# Shaping a minibinder for an Acinetobacter DUF2513 protein

The target is a DUF2513 domain-containing protein from Acinetobacter.

Target sequence: MSDYNNNPAGAKQYVLDQIAQIENYEGPHFAIIDLIQDQVYGAIKAYSALGLFDYFEVDELAAKLSKAHWSATSNIINNNFN

Starting minibinder: KLSPAERNVAIIELASAARKAASELAQVPPGAPATKKVLLEFAKAFLRKVEEQAKKVTNPELKSLLTESAETLRKVIEEKEKEN

All structures and changes in binding described here are computed predictions, not laboratory measurements.

## Helix 2 and the binder's loops

The first trial makes the substitution F42L in helix 2 of the binder, where F42 rests against the target's W70 and T73. The variant ranks far lower, so the starting sequence remains the working design. The altered binder cannot be placed reliably on the target, which leaves no contacts to explain why leucine fares so poorly.

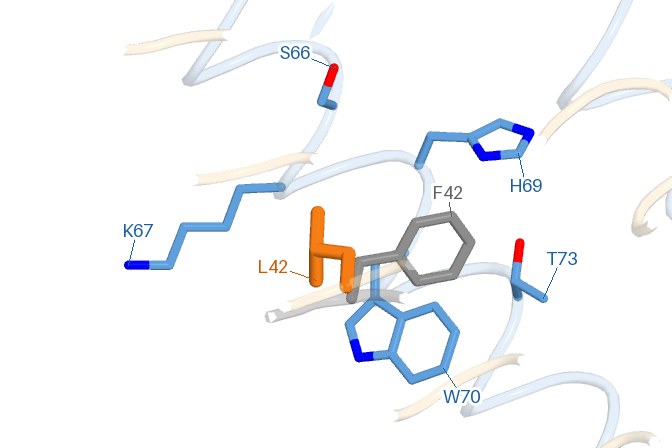
F42L is shown with the old side chain in gray, the new one in orange, and target residues S66, K67, H69, W70 and T73 in blue. Only one of the repeated predictions is pictured each time, with dashes for its possible hydrogen bonds; a bond that most other predictions lack is treated as absent in the text.

Next, P30W replaces a binder loop proline that has no consistent contact with the target. Predicted binding is weaker, and P30 stays. Again no dependable complex emerges. Proline restricts the backbone, so it may help shape this loop without itself being part of the interface.

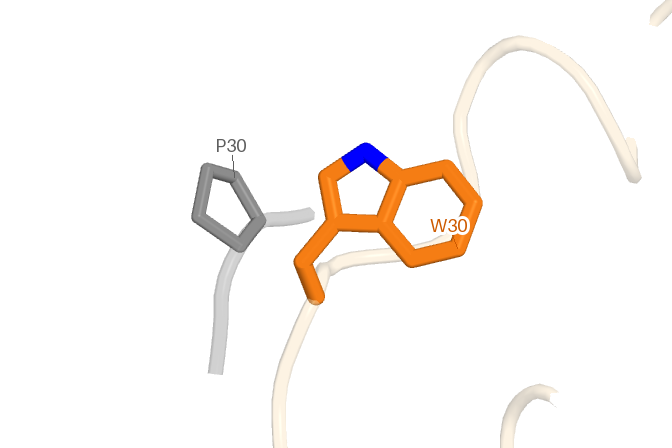
The P30W variant is laid onto the earlier design's pose, with no target residue near enough to draw.

L2K changes a loop residue near the binder's N terminus that lies against the target's N80. This variant ranks higher and becomes the working design. K2 touches the same N80, so the contacts do not explain the gain. Possibly lysine, with its hydrocarbon stem and charged tip, suits a polar neighbour better than leucine does.

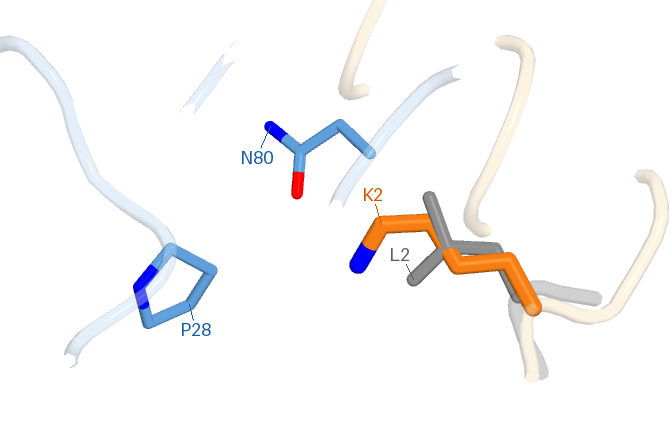
L2K is shown with target residues P28 and N80.

F42M puts a flexible methionine in place of the binder ring that now leans on the target's W70. The ranking is essentially unchanged, and F42 is retained. M42 also reaches W70, although a few contacts lapse elsewhere, including that of binder L14 with target F30. Touching W70 apparently does not require an aromatic ring.

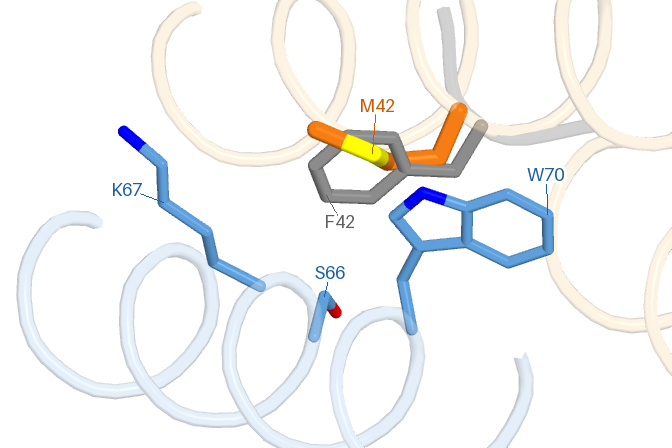
F42M appears beside target residues S66, K67 and W70.

## Around the target's D34, K67 and D59

One trial combines K20N and V38Y. In helix 1, the binder's K20 touches target D34, hydrogen bonds to Q37 and forms a salt bridge with D38; in helix 2, its V38 sits against target A63, S66 and K67. The modelled interaction gets much weaker, and neither substitution is kept. N20 makes only a hydrogen bond to target D34, while Y38 keeps target A63 and K67 but loses S66. The missing positive charge, the bulky ring or both could be responsible.

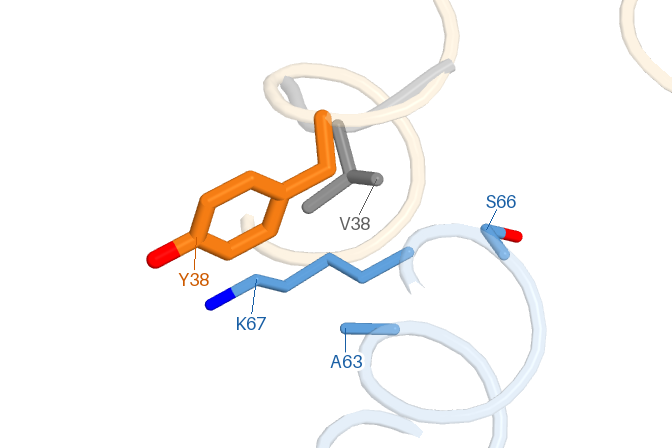
V38Y is drawn with target residues A63, S66 and K67.

A32M and A34K alter the binder where a loop leads into helix 2. Both alanines hydrogen bond through their backbones, A32 to target Y55 and A34 to target D59. Predicted binding is much stronger, and both substitutions enter the working design. M32 trades the Y55 bond for packing against target V58 and D59. K34 preserves its backbone bond and also lies along target D59 and E60. The longer side chains probably cover surface that alanine cannot reach, and lysine complements an acidic patch, but their separate shares are unknown.

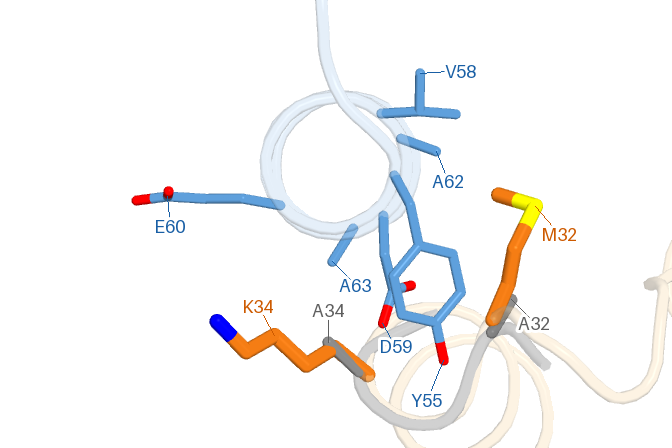
A32M and A34K are shown among target residues Y55, V58, D59, E60, A62 and A63.

In helix 1, I11V is paired with K20R. The binder's I11 only grazes target F81, while its K20 touches target D34 and forms a salt bridge with D38. The pair ranks about level with the working design and is not adopted. V11 rests on F81, and R20 forms salt bridges with both aspartates and a hydrogen bond to target Q37. Lysine may already supply most of what a positive charge offers here.

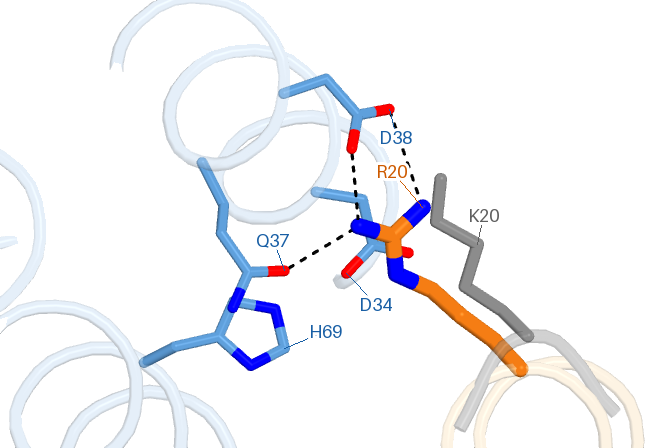
K20R is shown with target residues D34, Q37, D38 and H69.

## The two helices along the target's surface

K2L and F42Q together restore the binder's original leucine beside target N80 and replace the ring that now contacts target H69, W70 and T73. The variant ranks lower and is set aside. L2 still meets N80, while Q42 touches W70 and hydrogen bonds to the backbone of target S66. Undoing the helpful L2K could account for the decline, so glutamine cannot be judged by itself.

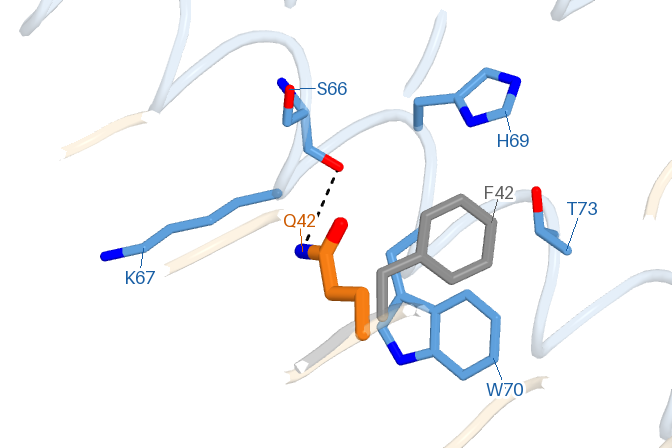
F42Q is drawn with target residues S66, K67, H69, W70 and T73.

One turn along helix 2, F46L shrinks a binder side chain that covers target T73 and I77. Predicted binding hardly changes, and F46 stays. L46 merely brushes I77, which suggests that the ring's fuller packing is dispensable in this setting.

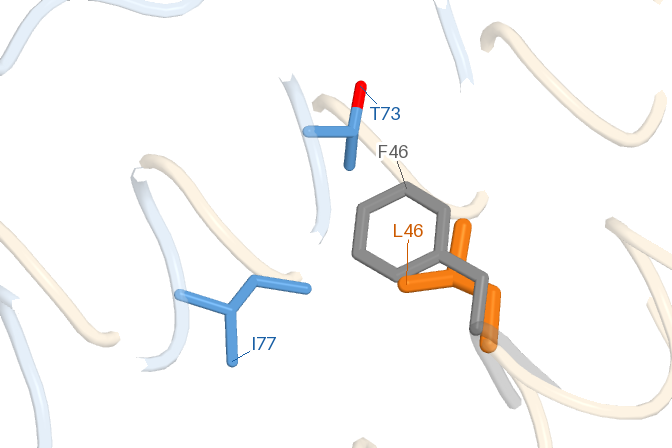
F46L appears next to target residues T73 and I77.

K20R is then tried alone, replacing the binder lysine that lies against target D34 and pairs with D38. The ranking holds steady, and the working design keeps K20. Arginine's broad guanidinium group again engages target D34, Q37 and D38. Extra polar bonds at a surface compete with water, which may be why they bring no clear benefit.

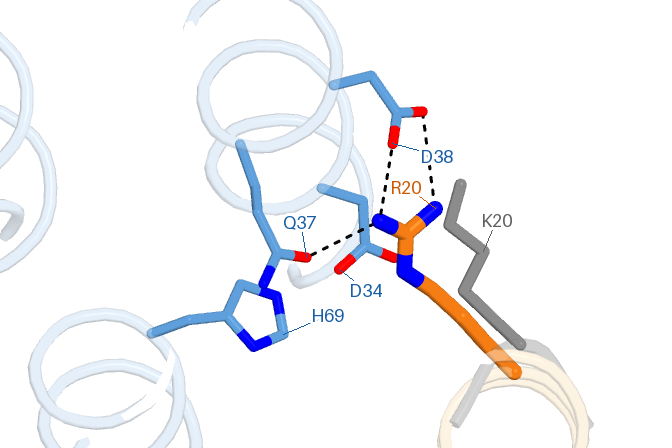
K20R is seen alongside target residues D34, Q37, D38 and H69.

M32Y comes with F42M, changing the binder's loop contact with target V58 and D59 and its helix 2 contact with target H69, W70 and T73. This combination ranks far lower and is dropped. Y32 still meets V58 and D59, while M42 retains only W70. Since F42M was neutral earlier, a poor fit of the rigid tyrosine is the likelier cause, although that earlier trial used a different working design.

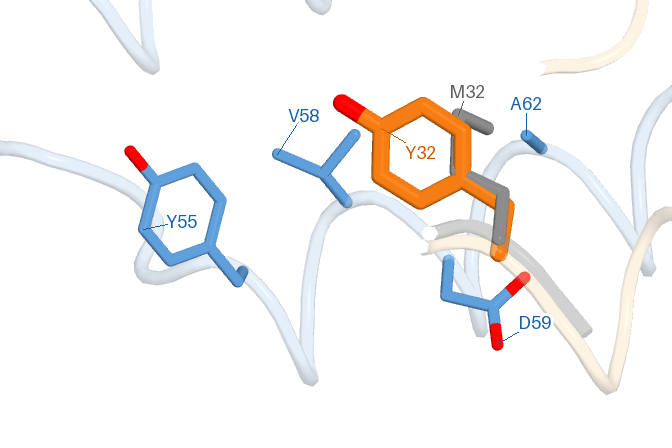
M32Y is shown with target residues Y55, V58, D59 and A62.

F42A cuts the binder's ring against target H69, W70 and T73 back to a methyl group. The modelled interaction is about as strong as before, and the substitution is not kept. A42 touches only W70, which the binder's F46 now reaches too. Bulk seems unnecessary at position 42, so lost size alone is unlikely to explain the leucine result.

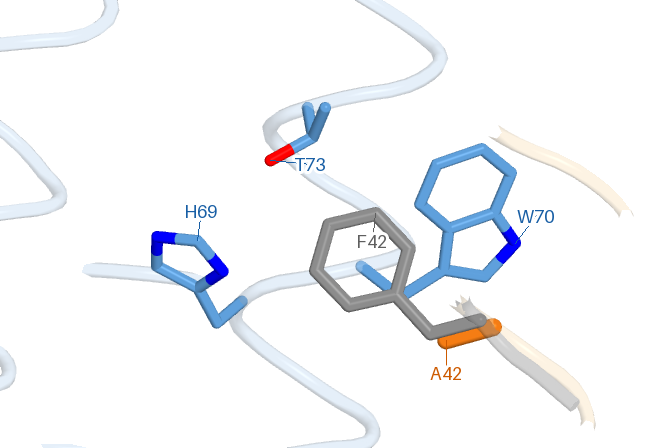
F42A is drawn beside target residues H69, W70 and T73.

## Near the target's F30 and I77

E13I replaces a glutamate in the binder's helix 1 that makes glancing contact with target P28, H29 and F30. The variant ranks much the same, so E13 remains. I13 settles against F30, but the binder's L14 and A17 lose their contact with that ring. The new hydrophobic packing may simply replace the old.

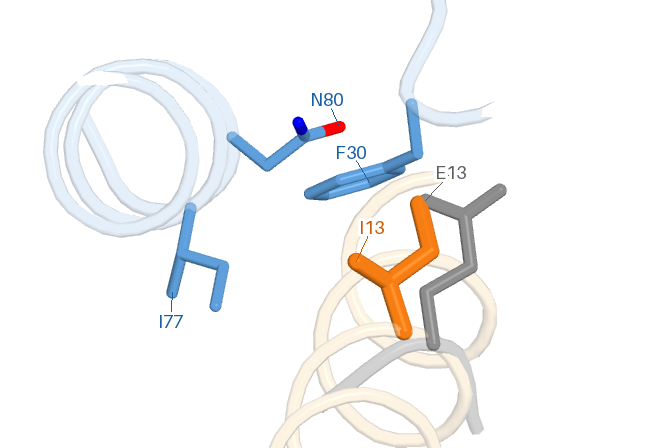
E13I is shown with target residues F30, I77 and N80, with the old binder laid onto the new pose.

In helix 2, K49R changes a binder lysine that lies along target I77. There is no appreciable shift in predicted binding, and K49 is retained. R49 keeps the I77 contact and adds a hydrogen bond to target N78. As at binder position 20, arginine's extra bonding appears to add little.

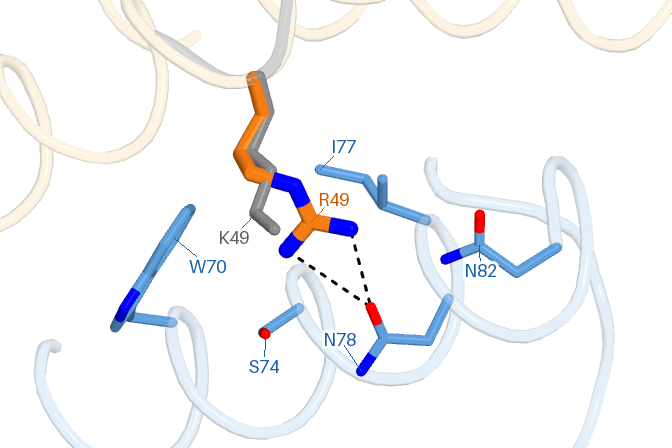
K49R appears with target residues W70, S74, I77, N78 and N82.

## The target's S66 to T73 stretch and its surroundings

V38A and F42Y are made together. The binder's V38 sits against target S66 and K67, and its F42 against target H69, W70 and T73. The modelled interaction gets weaker, and both are discarded. A38 touches target A63 and K67, while Y42 keeps H69 and W70, adds a hydrogen bond to H69 and loses T73. Reduced packing at position 38 or an awkwardly placed hydroxyl might outweigh the new bond; the trial cannot separate them.

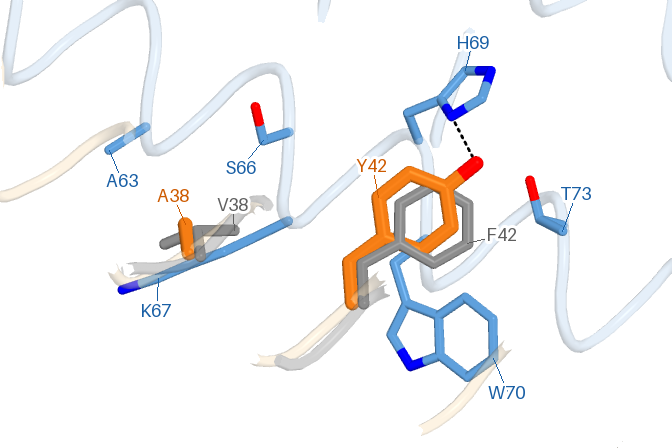
V38A and F42Y are shown with target residues A63, S66, K67, H69, W70 and T73.

A45L enlarges a binder alanine that touches target W70. The ranking scarcely moves, and A45 stays. L45 meets the same tryptophan, as does binder F46, while binder E41 loses W70 and binder F42 loses target T73. The added bulk seems to redistribute the packing without improving it.

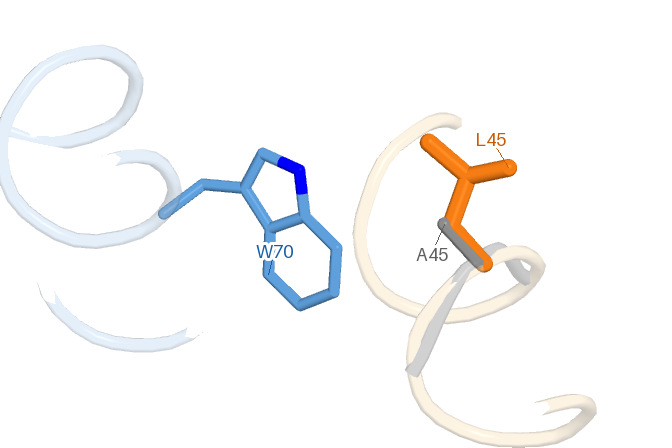
A45L is drawn beside the target's W70.

L14A and F42L involve both binder helices: L14 contacts target F30, I77 and F81, and F42 contacts target H69, W70 and T73. Predicted binding is far weaker, leaving the working design unchanged. No trustworthy arrangement of the complex is found. Trimming L14 plausibly hollows out a hydrophobic cluster, but F42L alone caused a similar collapse earlier, so the cost of L14A is unknown.

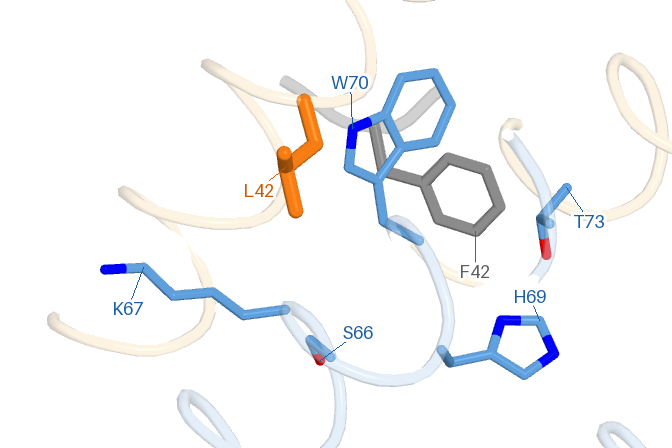
F42L is seen with target residues S66, K67, H69, W70 and T73.

F42N puts a small amide where the binder's ring meets target H69, W70 and T73. The variant ranks higher and becomes the working design. N42 stays against W70 and hydrogen bonds to the backbone of target S66. Binder F46 also gains W70, while binder L39 loses S66 and binder E41 loses W70. The neutral F42A brought the same F46 contact, making the hydrogen bond the likelier source of the gain. Glutamine bonded to S66 too, but K2L may have masked any benefit.

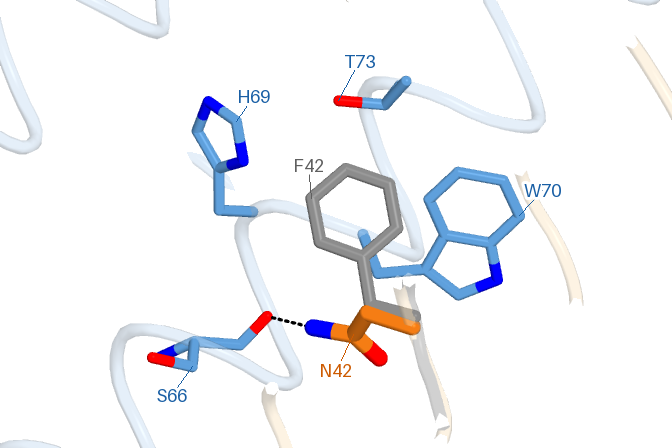
F42N is shown with target residues S66, H69, W70 and T73.

E13W and V38E change the binder residues lying against target F30 and against target S66 and K67, respectively. The modelled interaction becomes much weaker, and neither is carried forward. Both new side chains keep those partners, so their contacts give no clear explanation, though elsewhere binder I11 loses target F81 and binder E24 loses its hydrogen bond to target Q37. Partly burying a charge at position 38 or accommodating tryptophan at position 13 could be costly.

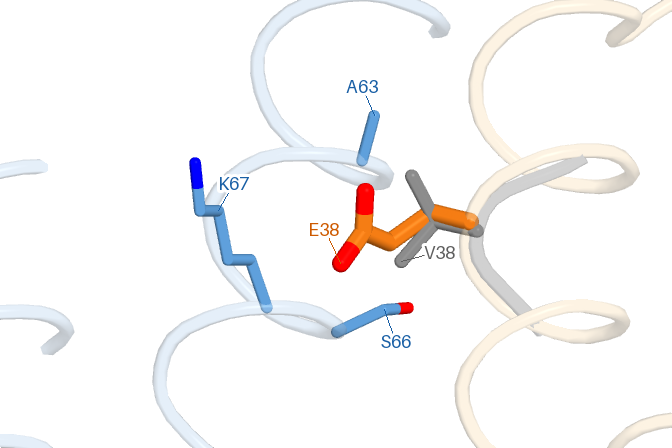
V38E is drawn with target residues A63, S66 and K67.

## The whole interface

The best design carries L2K, A32M, A34K and F42N. It ranks far higher than the starting design, and its interface is predicted with confidence.

Final minibinder: KKSPAERNVAIIELASAARKAASELAQVPPGMPKTKKVLLENAKAFLRKVEEQAKKVTNPELKSLLTESAETLRKVIEEKEKEN

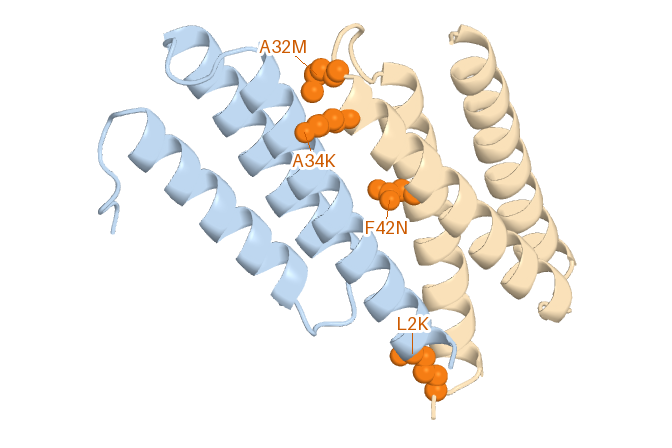
The final complex shows the target in pale blue and the binder in pale orange, with side chains that differ from the start as orange spheres.

The predictions favor a binder that covers the target's hydrophobic F30, I77 and F81, here chiefly with A10, I11, L14 and A17 from helix 1 and F46, K49 and Q53 from helix 2. Binder positions 42, 45 and 46 gather around target W70. Position 42 does best with asparagine, which can bond to the backbone of target S66, while phenylalanine, methionine and alanine are tolerated.

At the target's V58, D59 and E60, the favored pairing is a flexible hydrophobic methionine at binder position 32 and a lysine at 34, which forms a salt bridge with E60 in the final model. Beside them, binder T35 hydrogen bonds to target D59 and A63. The predictions also support lysine over leucine at binder position 2, a positive side chain at 20 facing target D34 and D38, and a compact valine at 38, although every replacement for that valine came with a second substitution.

The clearest things to avoid in the binder are leucine at 42 and tryptophan in place of P30. Paired trials also cast doubt on tyrosine at 32 or 42, tryptophan at 13, alanine at 14 and loss of the charge at 20. Extra contacts are not enough in themselves: arginine at 20 or 49 adds polar bonds yet leaves predicted binding about where it was.